Designing a minibinder against a plasmid stabilization system protein from Dyadobacter

How do you cover a greasy patch of protein when positive charges stand among its hydrophobic side chains? That is the problem posed by our target, a plasmid stabilization system protein from Dyadobacter. Its largely helical site mixes aromatic rings, leucines and valines with lysines and an arginine. Nonpolar surfaces generally gain from being buried, while charges are costly to take out of water without a partner.

Here is the target: MVNKHYQILWDTVALVQFKEIFVYIRKDSYQNALKVKNRIVKCVDNLKSEPRRYKPDQFRLDGDKAFRSFEVYNIRITYFIDDANLKVNIIRVWSTKQEPLTY

And here is our starting binder, a helical protein of 75 residues: GSKEEFKKAVKEMIEEFKEIDKNPGEYALEEIEFIYEMYSEMKKSIPDDDGDREEYLKILKKILELLKKKIKELQ

Computed backbone of the complex, before any changes:
Amino acid sequence: MVNKHYQILWDTVALVQFKEIFVYIRKDSYQNALKVKNRIVKCVDNLKSEPRRYKPDQFRLDGDKAFRSFEVYNIRITYFIDDANLKVNIIRVWSTKQEPLTY
Amino acid sequence: GSKEEFKKAVKEMIEEFKEIDKNPGEYALEEIEFIYEMYSEMKKSIPDDDGDREEYLKILKKILELLKKKIKELQ
Repeated sequence: MVNKHYQILWDTVALVQFKEIFVYIRKDSYQNALKVKNRIVKCVDNLKSEPRRYKPDQFRLDGDKAFRSFEVYNIRITYFIDDANLKVNIIRVWSTKQEPLTY
Repeated sequence: GSKEEFKKAVKEMIEEFKEIDKNPGEYALEEIEFIYEMYSEMKKSIPDDDGDREEYLKILKKILELLKKKIKELQ
């Protein structure tokens, strides 16, 4: 059985957002911040072999199905599948308590 | 755009490292390990066409070395 392996790349914006969410949760509960961080990291790591596990992102204006998203707790992770280069780009990590931003 | 966002992130990273260094009892090993991994990902994300690329590499490499030393001290 042959599985394609994708490299995970993080946009700088996504890294900043991920850190900001961690810091925000840590102010209330260090253990919850770790739990959220570990869950996000695990879900992202699974994209190396299953880039299409999650549905296309409904907030992408052009409807490009290479843009995908999933939610961990109240946090939406948006990513882009670049099949030509076998890469998954993590684009955004943002709270679903804000109004959805289109892009 | 992305150059300005990266520059801001580097400045925030420098301030975060200073807080970790000055407040060692407030950061658990797993948190410092997470921060190390995030900074490692930032090093991979330096814009190729940024004239400050060599400066950012120097800063990130030095901070990563210091974080790794602190991780060893906490193990």

Every structure and every effect on binding that I describe comes from computation, not from an experiment. Each mutant is made from the best design so far and compared with it.

1. With E16M in place, predicted binding falls. Glu16, in the binder's first helix, forms a salt bridge with the target's Lys19. Methionine has no charge to offer, and the mutant cannot be placed on the target with confidence. The likely reading is that this design depends on that ion pair, and we stay with the starting sequence.

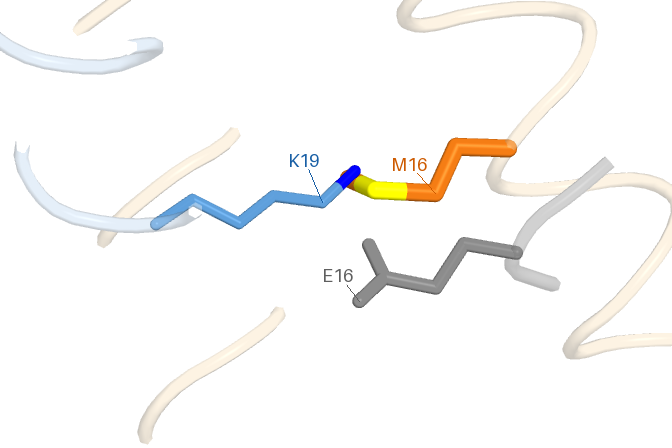
E16M is shown beside the target's Lys19, with the mutant laid onto the earlier design's pose, the old side chain in gray, the new one in orange and the target residue in blue. Only one of the repeated predictions is pictured each time, with dashes for its possible hydrogen bonds; some don't hold up in repeat predictions, and the text doesn't count them.

2. With F34E applied, binding to the target is expected to be reduced. The binder's Phe34, in the second helix, rests against the target's Phe18, Phe22 and Lys37. With glutamate there, no reliable complex emerges. An acid could in principle pair with the lysine, but losing a ring and putting a charge beside two phenylalanines probably costs more. Phe34 stays.

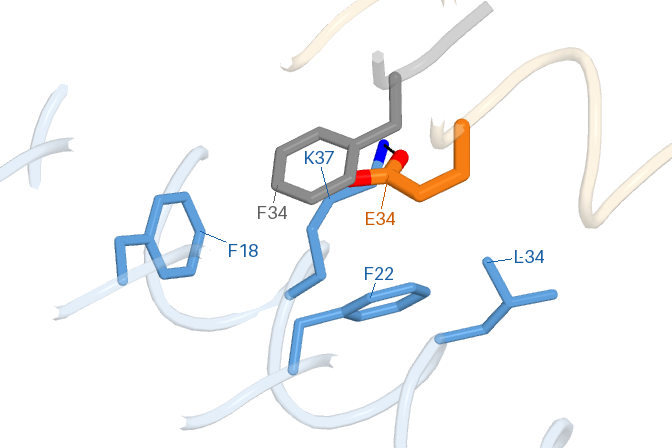
F34E is shown with the target's Phe18, Phe22, Leu34 and Lys37.

3. With A9N in place, the modelled binder plausibly holds the target less well. Ala9, in the binder's first helix, just grazes the target's Thr12 and Val16, and the asparagine mutant has no well-defined docking position. A larger, polar side chain may be hard to accommodate at this close approach, so we keep alanine.

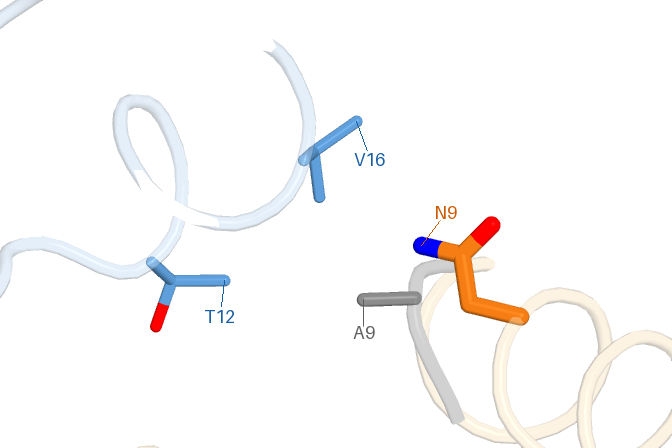
A9N is shown with the target's Thr12 and Val16, the mutant laid onto the earlier design's pose.

4. The E41W mutant is predicted to engage the target more strongly than the best design so far. Glu41, in the binder's second helix, lies against the target's Trp10 and Leu15, which are greasy neighbours for a carboxylate. Tryptophan keeps both contacts and also reaches the target's Phe18, so its broad ring probably fills this patch better. Elsewhere, the binder's Glu12 is no longer close to the like charge of the target's Glu20, and the binder's Glu30 loses a hydrogen bond to the target's Asn38. We carry E41W forward.

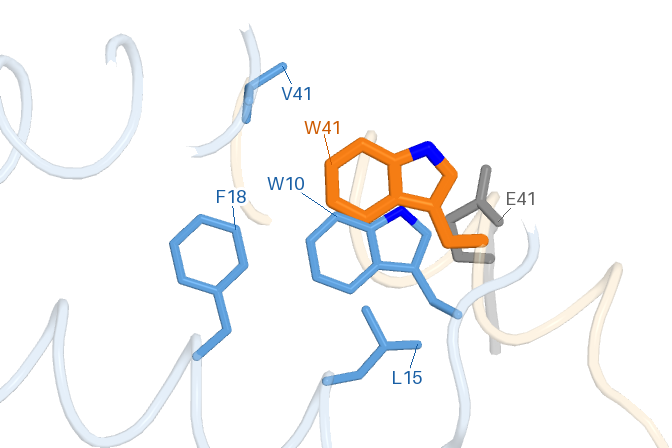
E41W is shown with the target's Trp10, Leu15, Phe18 and Val41.

5. It would seem that E31Q leaves computed affinity far lower. Glu31, in the binder's second helix, sits against the target's Phe22 and Arg26 and forms a salt bridge with that arginine. Glutamine has almost the same shape, yet gives no dependable bound structure. That points to the negative charge as the thing that matters, and Glu31 stays.

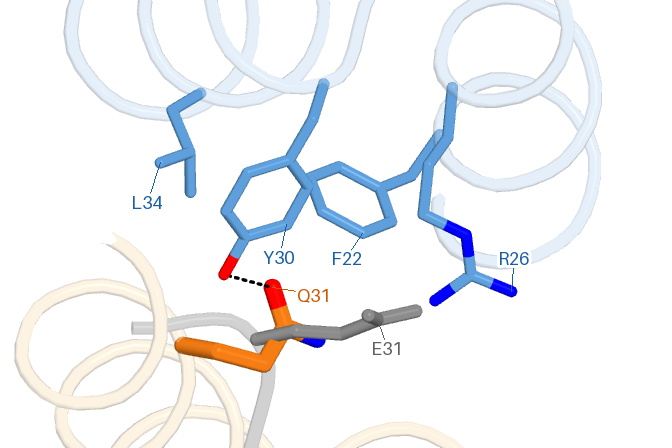
E31Q is shown with the target's Phe22, Arg26, Tyr30 and Leu34.

6. With K61E in place, predicted binding stays about level. Position 61 is in the binder's third helix, where neither lysine nor glutamate makes lasting contact with the target. The binder's Phe6 loses its contact with the target's Thr12, apparently at little cost. The mutation is not carried forward.

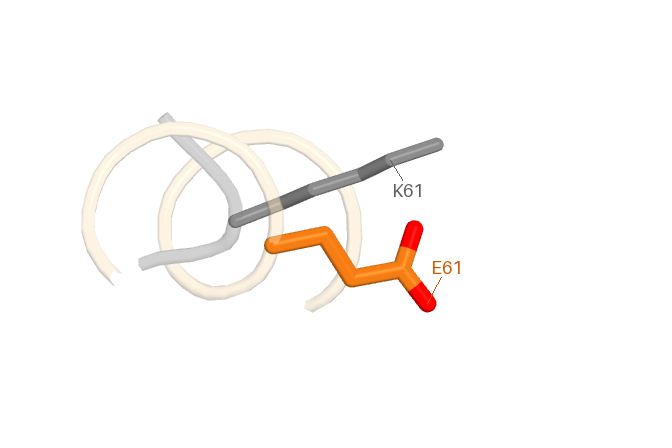
K61E is shown, with no target residue near enough to be drawn.

7. With M42F applied, modelled binding is reduced. Met42, in the binder's second helix, only brushes the target's Leu15, and with phenylalanine the placement of the binder becomes uncertain. Perhaps a rigid ring cannot fit where a flexible chain can. A light contact need not mean spare room, and we keep methionine.

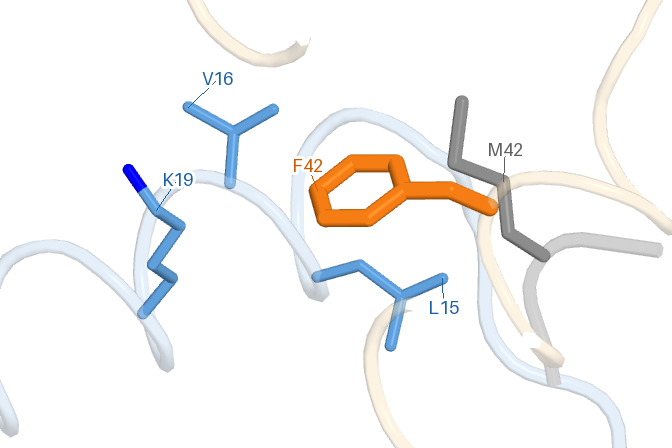
M42F is shown with the target's Leu15, Val16 and Lys19.

8. With W41N in place, the binder is predicted to hold the target far less well. The binder's Trp41 spans the target's Trp10, Leu15 and Phe18, whereas asparagine yields no convincing complex. A short, polar side chain presumably leaves this hydrophobic patch uncovered. Trp41 stays.

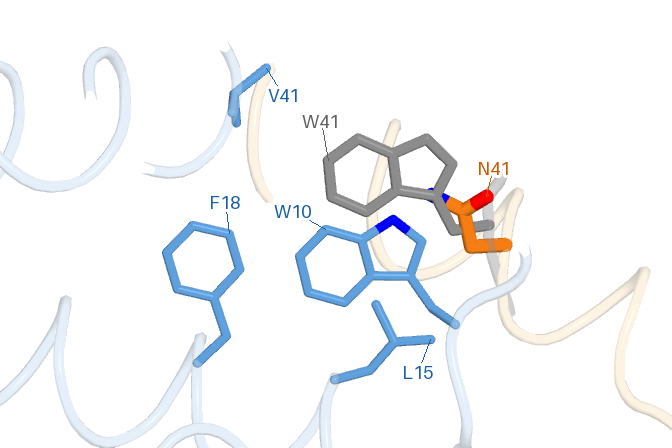
W41N is shown with the target's Trp10, Leu15, Phe18 and Val41.

9. The W41Y mutant is computed to engage the target less strongly than the best design so far. Tyrosine offers a ring to the same target residues, Trp10, Leu15 and Phe18, but it too gives no trustworthy bound arrangement. The loss is smaller than with asparagine, which suggests that an aromatic ring helps and that tryptophan's larger surface helps more. Again we keep Trp41.

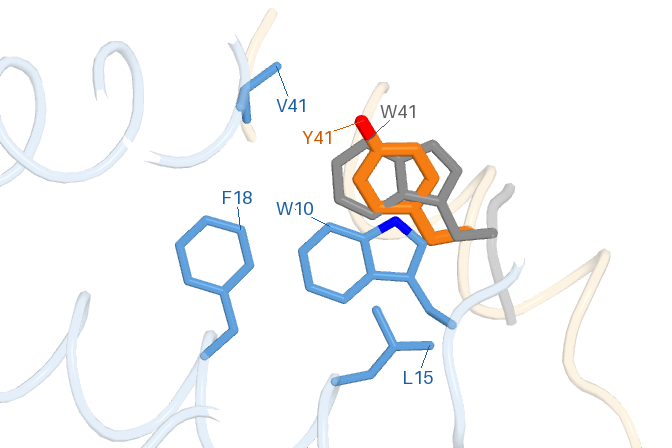
W41Y is shown with the target's Trp10, Leu15, Phe18 and Val41.

10. It would seem that E30Y leaves predicted affinity much lower. Glu30, early in the binder's second helix, leans on the target's Leu34. A ring might look like a good partner for leucine, but the mutant finds no clear position on the target. Bulk or the lost charge may be responsible; the contacts do not settle it. Glu30 stays.

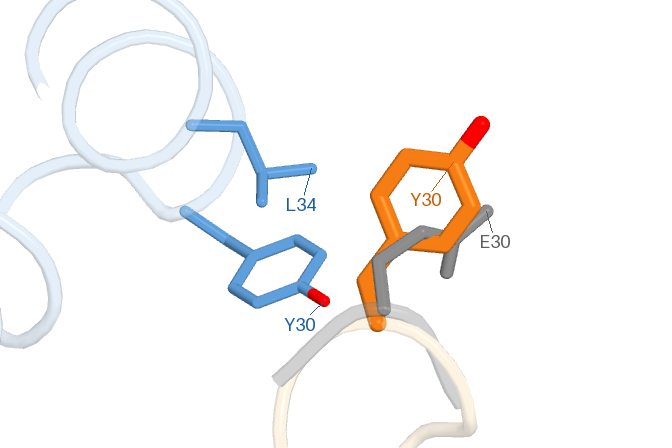
E30Y in the binder is shown with the target's Tyr30 and Leu34.

11. With M42E in place, computed binding falls sharply. The binder's Met42 lightly touches the target's Leu15, and with glutamate we have no reliable complex to inspect. A charge next to that leucine would probably lose water without gaining a partner. Taken with the phenylalanine result, this suggests a position that prefers something both nonpolar and flexible, so methionine remains.

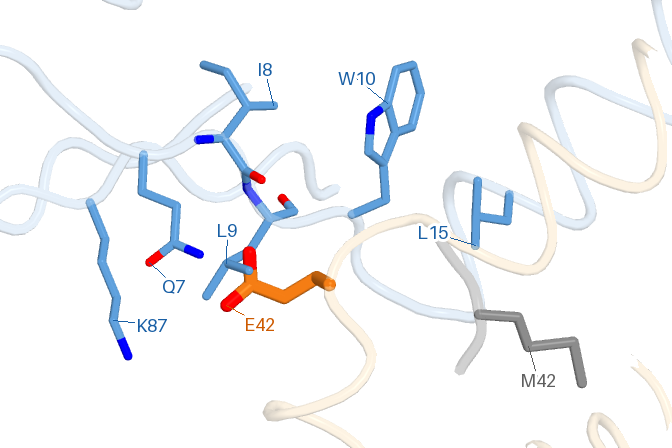
M42E is shown with target residues including Leu9, Trp10 and Leu15, the mutant laid onto the earlier design's pose.

12. With E37K applied, binding is expected to weaken. Glu37, in the binder's second helix, forms a salt bridge with the target's Lys37. The mutant cannot be docked with any certainty, plausibly because an attraction has become a repulsion between two lysines. We keep the acid.

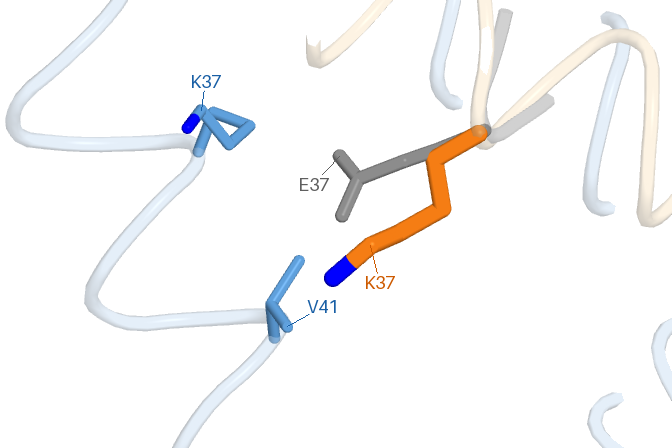
E37K in the binder is shown with the target's Lys37 and Val41.

13. With E12I in place, the modelled binder holds the target about as well as before. Glu12, in the binder's first helix, has no consistent target partner in this design, and isoleucine only skims the target's Lys19. So slight a touch seems to add little, and the mutation is not kept.

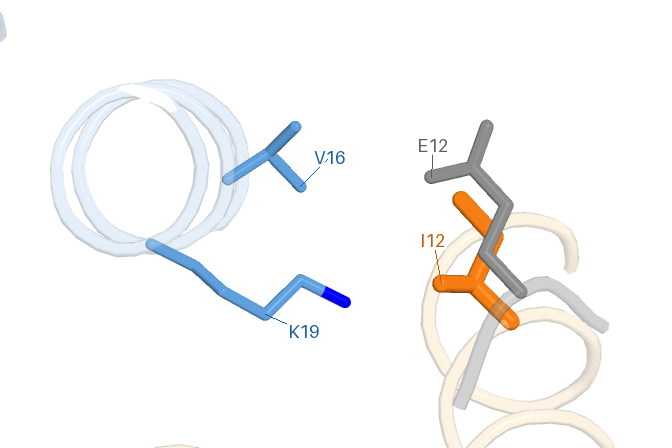
E12I is shown with the target's Val16 and Lys19.

14. The E15K mutant is predicted to engage the target more strongly than the best design so far. Neither glutamate nor lysine at this position in the binder's first helix keeps a contact with the target. Elsewhere, the binder's Trp41 now reaches the target's Val41, while the binder's Phe6 comes away from the target's Thr12. The effect may be indirect, since the mutated residue has no contact that explains it. We carry E15K forward alongside E41W.

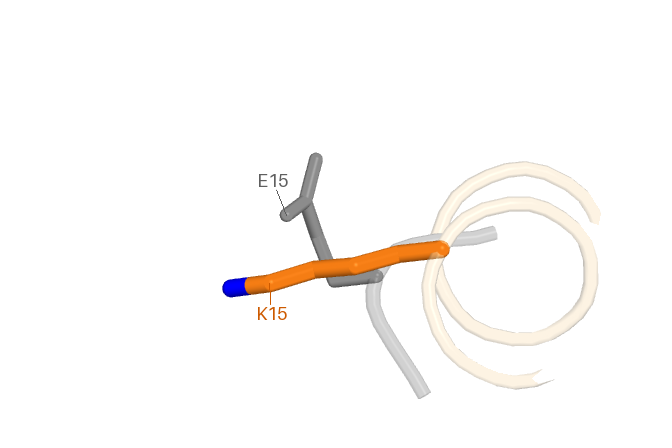
E15K is shown, with no target residue near enough to be drawn.

15. It would seem that E30R leaves computed affinity lower. Arginine at this second-helix position rests on the target's Leu34, as glutamate does, but the binder's neighbouring Glu31 loses a backbone hydrogen bond with the target's Tyr30. Both replacements for the binder's Glu30 are larger and remove its negative charge, so either size or charge could explain the preference. Glu30 stays.

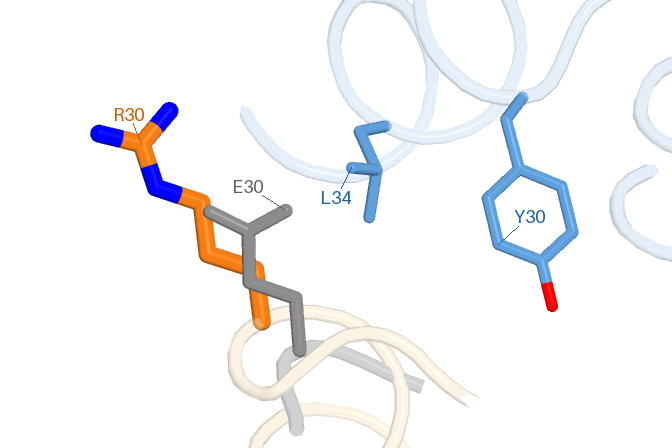
E30R in the binder is shown with the target's Tyr30 and Leu34.

16. With E16M in place, predicted binding rises sharply. The binder's Glu16 gives up its salt bridge with the target's Lys19, and methionine lies against both that lysine and the target's Phe22. The binder's Glu12 now pairs with Lys19 instead. In the binder's loop, Tyr27 gains contact with the target's Tyr30 and a hydrogen bond to its Gln31, while that same Tyr30 loses its contact with the binder's Ala28 and its backbone hydrogen bond with the binder's Glu31. Remember that this very mutation lowers predicted binding in the starting design. The only difference now is E41W+E15K, and we cannot say which of the two matters. Perhaps they let the binder settle so that methionine adds nonpolar contact while the lysine still has a partner. We keep E16M.

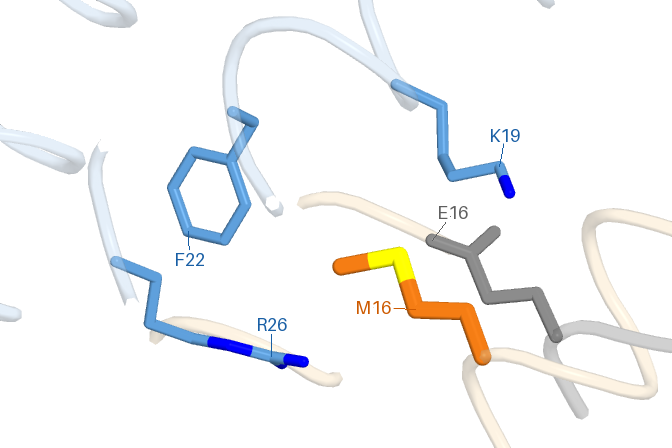
E16M is shown with the target's Lys19, Phe22 and Arg26, the old binder laid onto the new pose.

The best design overall is therefore E15K+E16M+E41W. It is predicted to bind far better than the starting design, and its interface is modelled with confidence.

Here is its sequence: GSKEEFKKAVKEMIKMFKEIDKNPGEYALEEIEFIYEMYSWMKKSIPDDDGDREEYLKILKKILELLKKKIKELQ

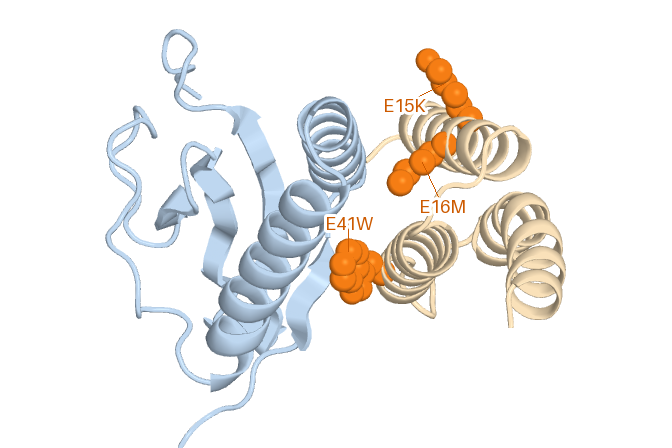
The whole final complex is shown with the target in pale blue, the binder in pale orange and the side chains of E15K+E16M+E41W as orange spheres.

So what does this target want? The predictions favor a nonpolar face on the binder's second helix: tryptophan at position 41 over the target's Trp10, Leu15, Phe18 and Val41, phenylalanine at 34 against its Phe18 and Phe22, and a flexible methionine at 42 beside its Leu15. Around that face they favor acids, with the binder's Glu31 meeting the target's Arg26 and the binder's Glu37 meeting the target's Lys37. In the first helix they favor methionine at 16, but only in the later design, where the binder's Glu12 takes over the salt bridge to the target's Lys19. They also favor lysine at binder position 15, for reasons that remain unclear.

The predictions argue against putting an acid at binder positions 34, 41 or 42, shrinking Trp41, or removing the charges at 31 and 37. They also disfavor asparagine in place of the small Ala9, a rigid ring at 42, and tyrosine or arginine in place of Glu30. In short, they favor covering the hydrophobic patch with side chains that fit, while leaving the nearby positive charges an acidic partner.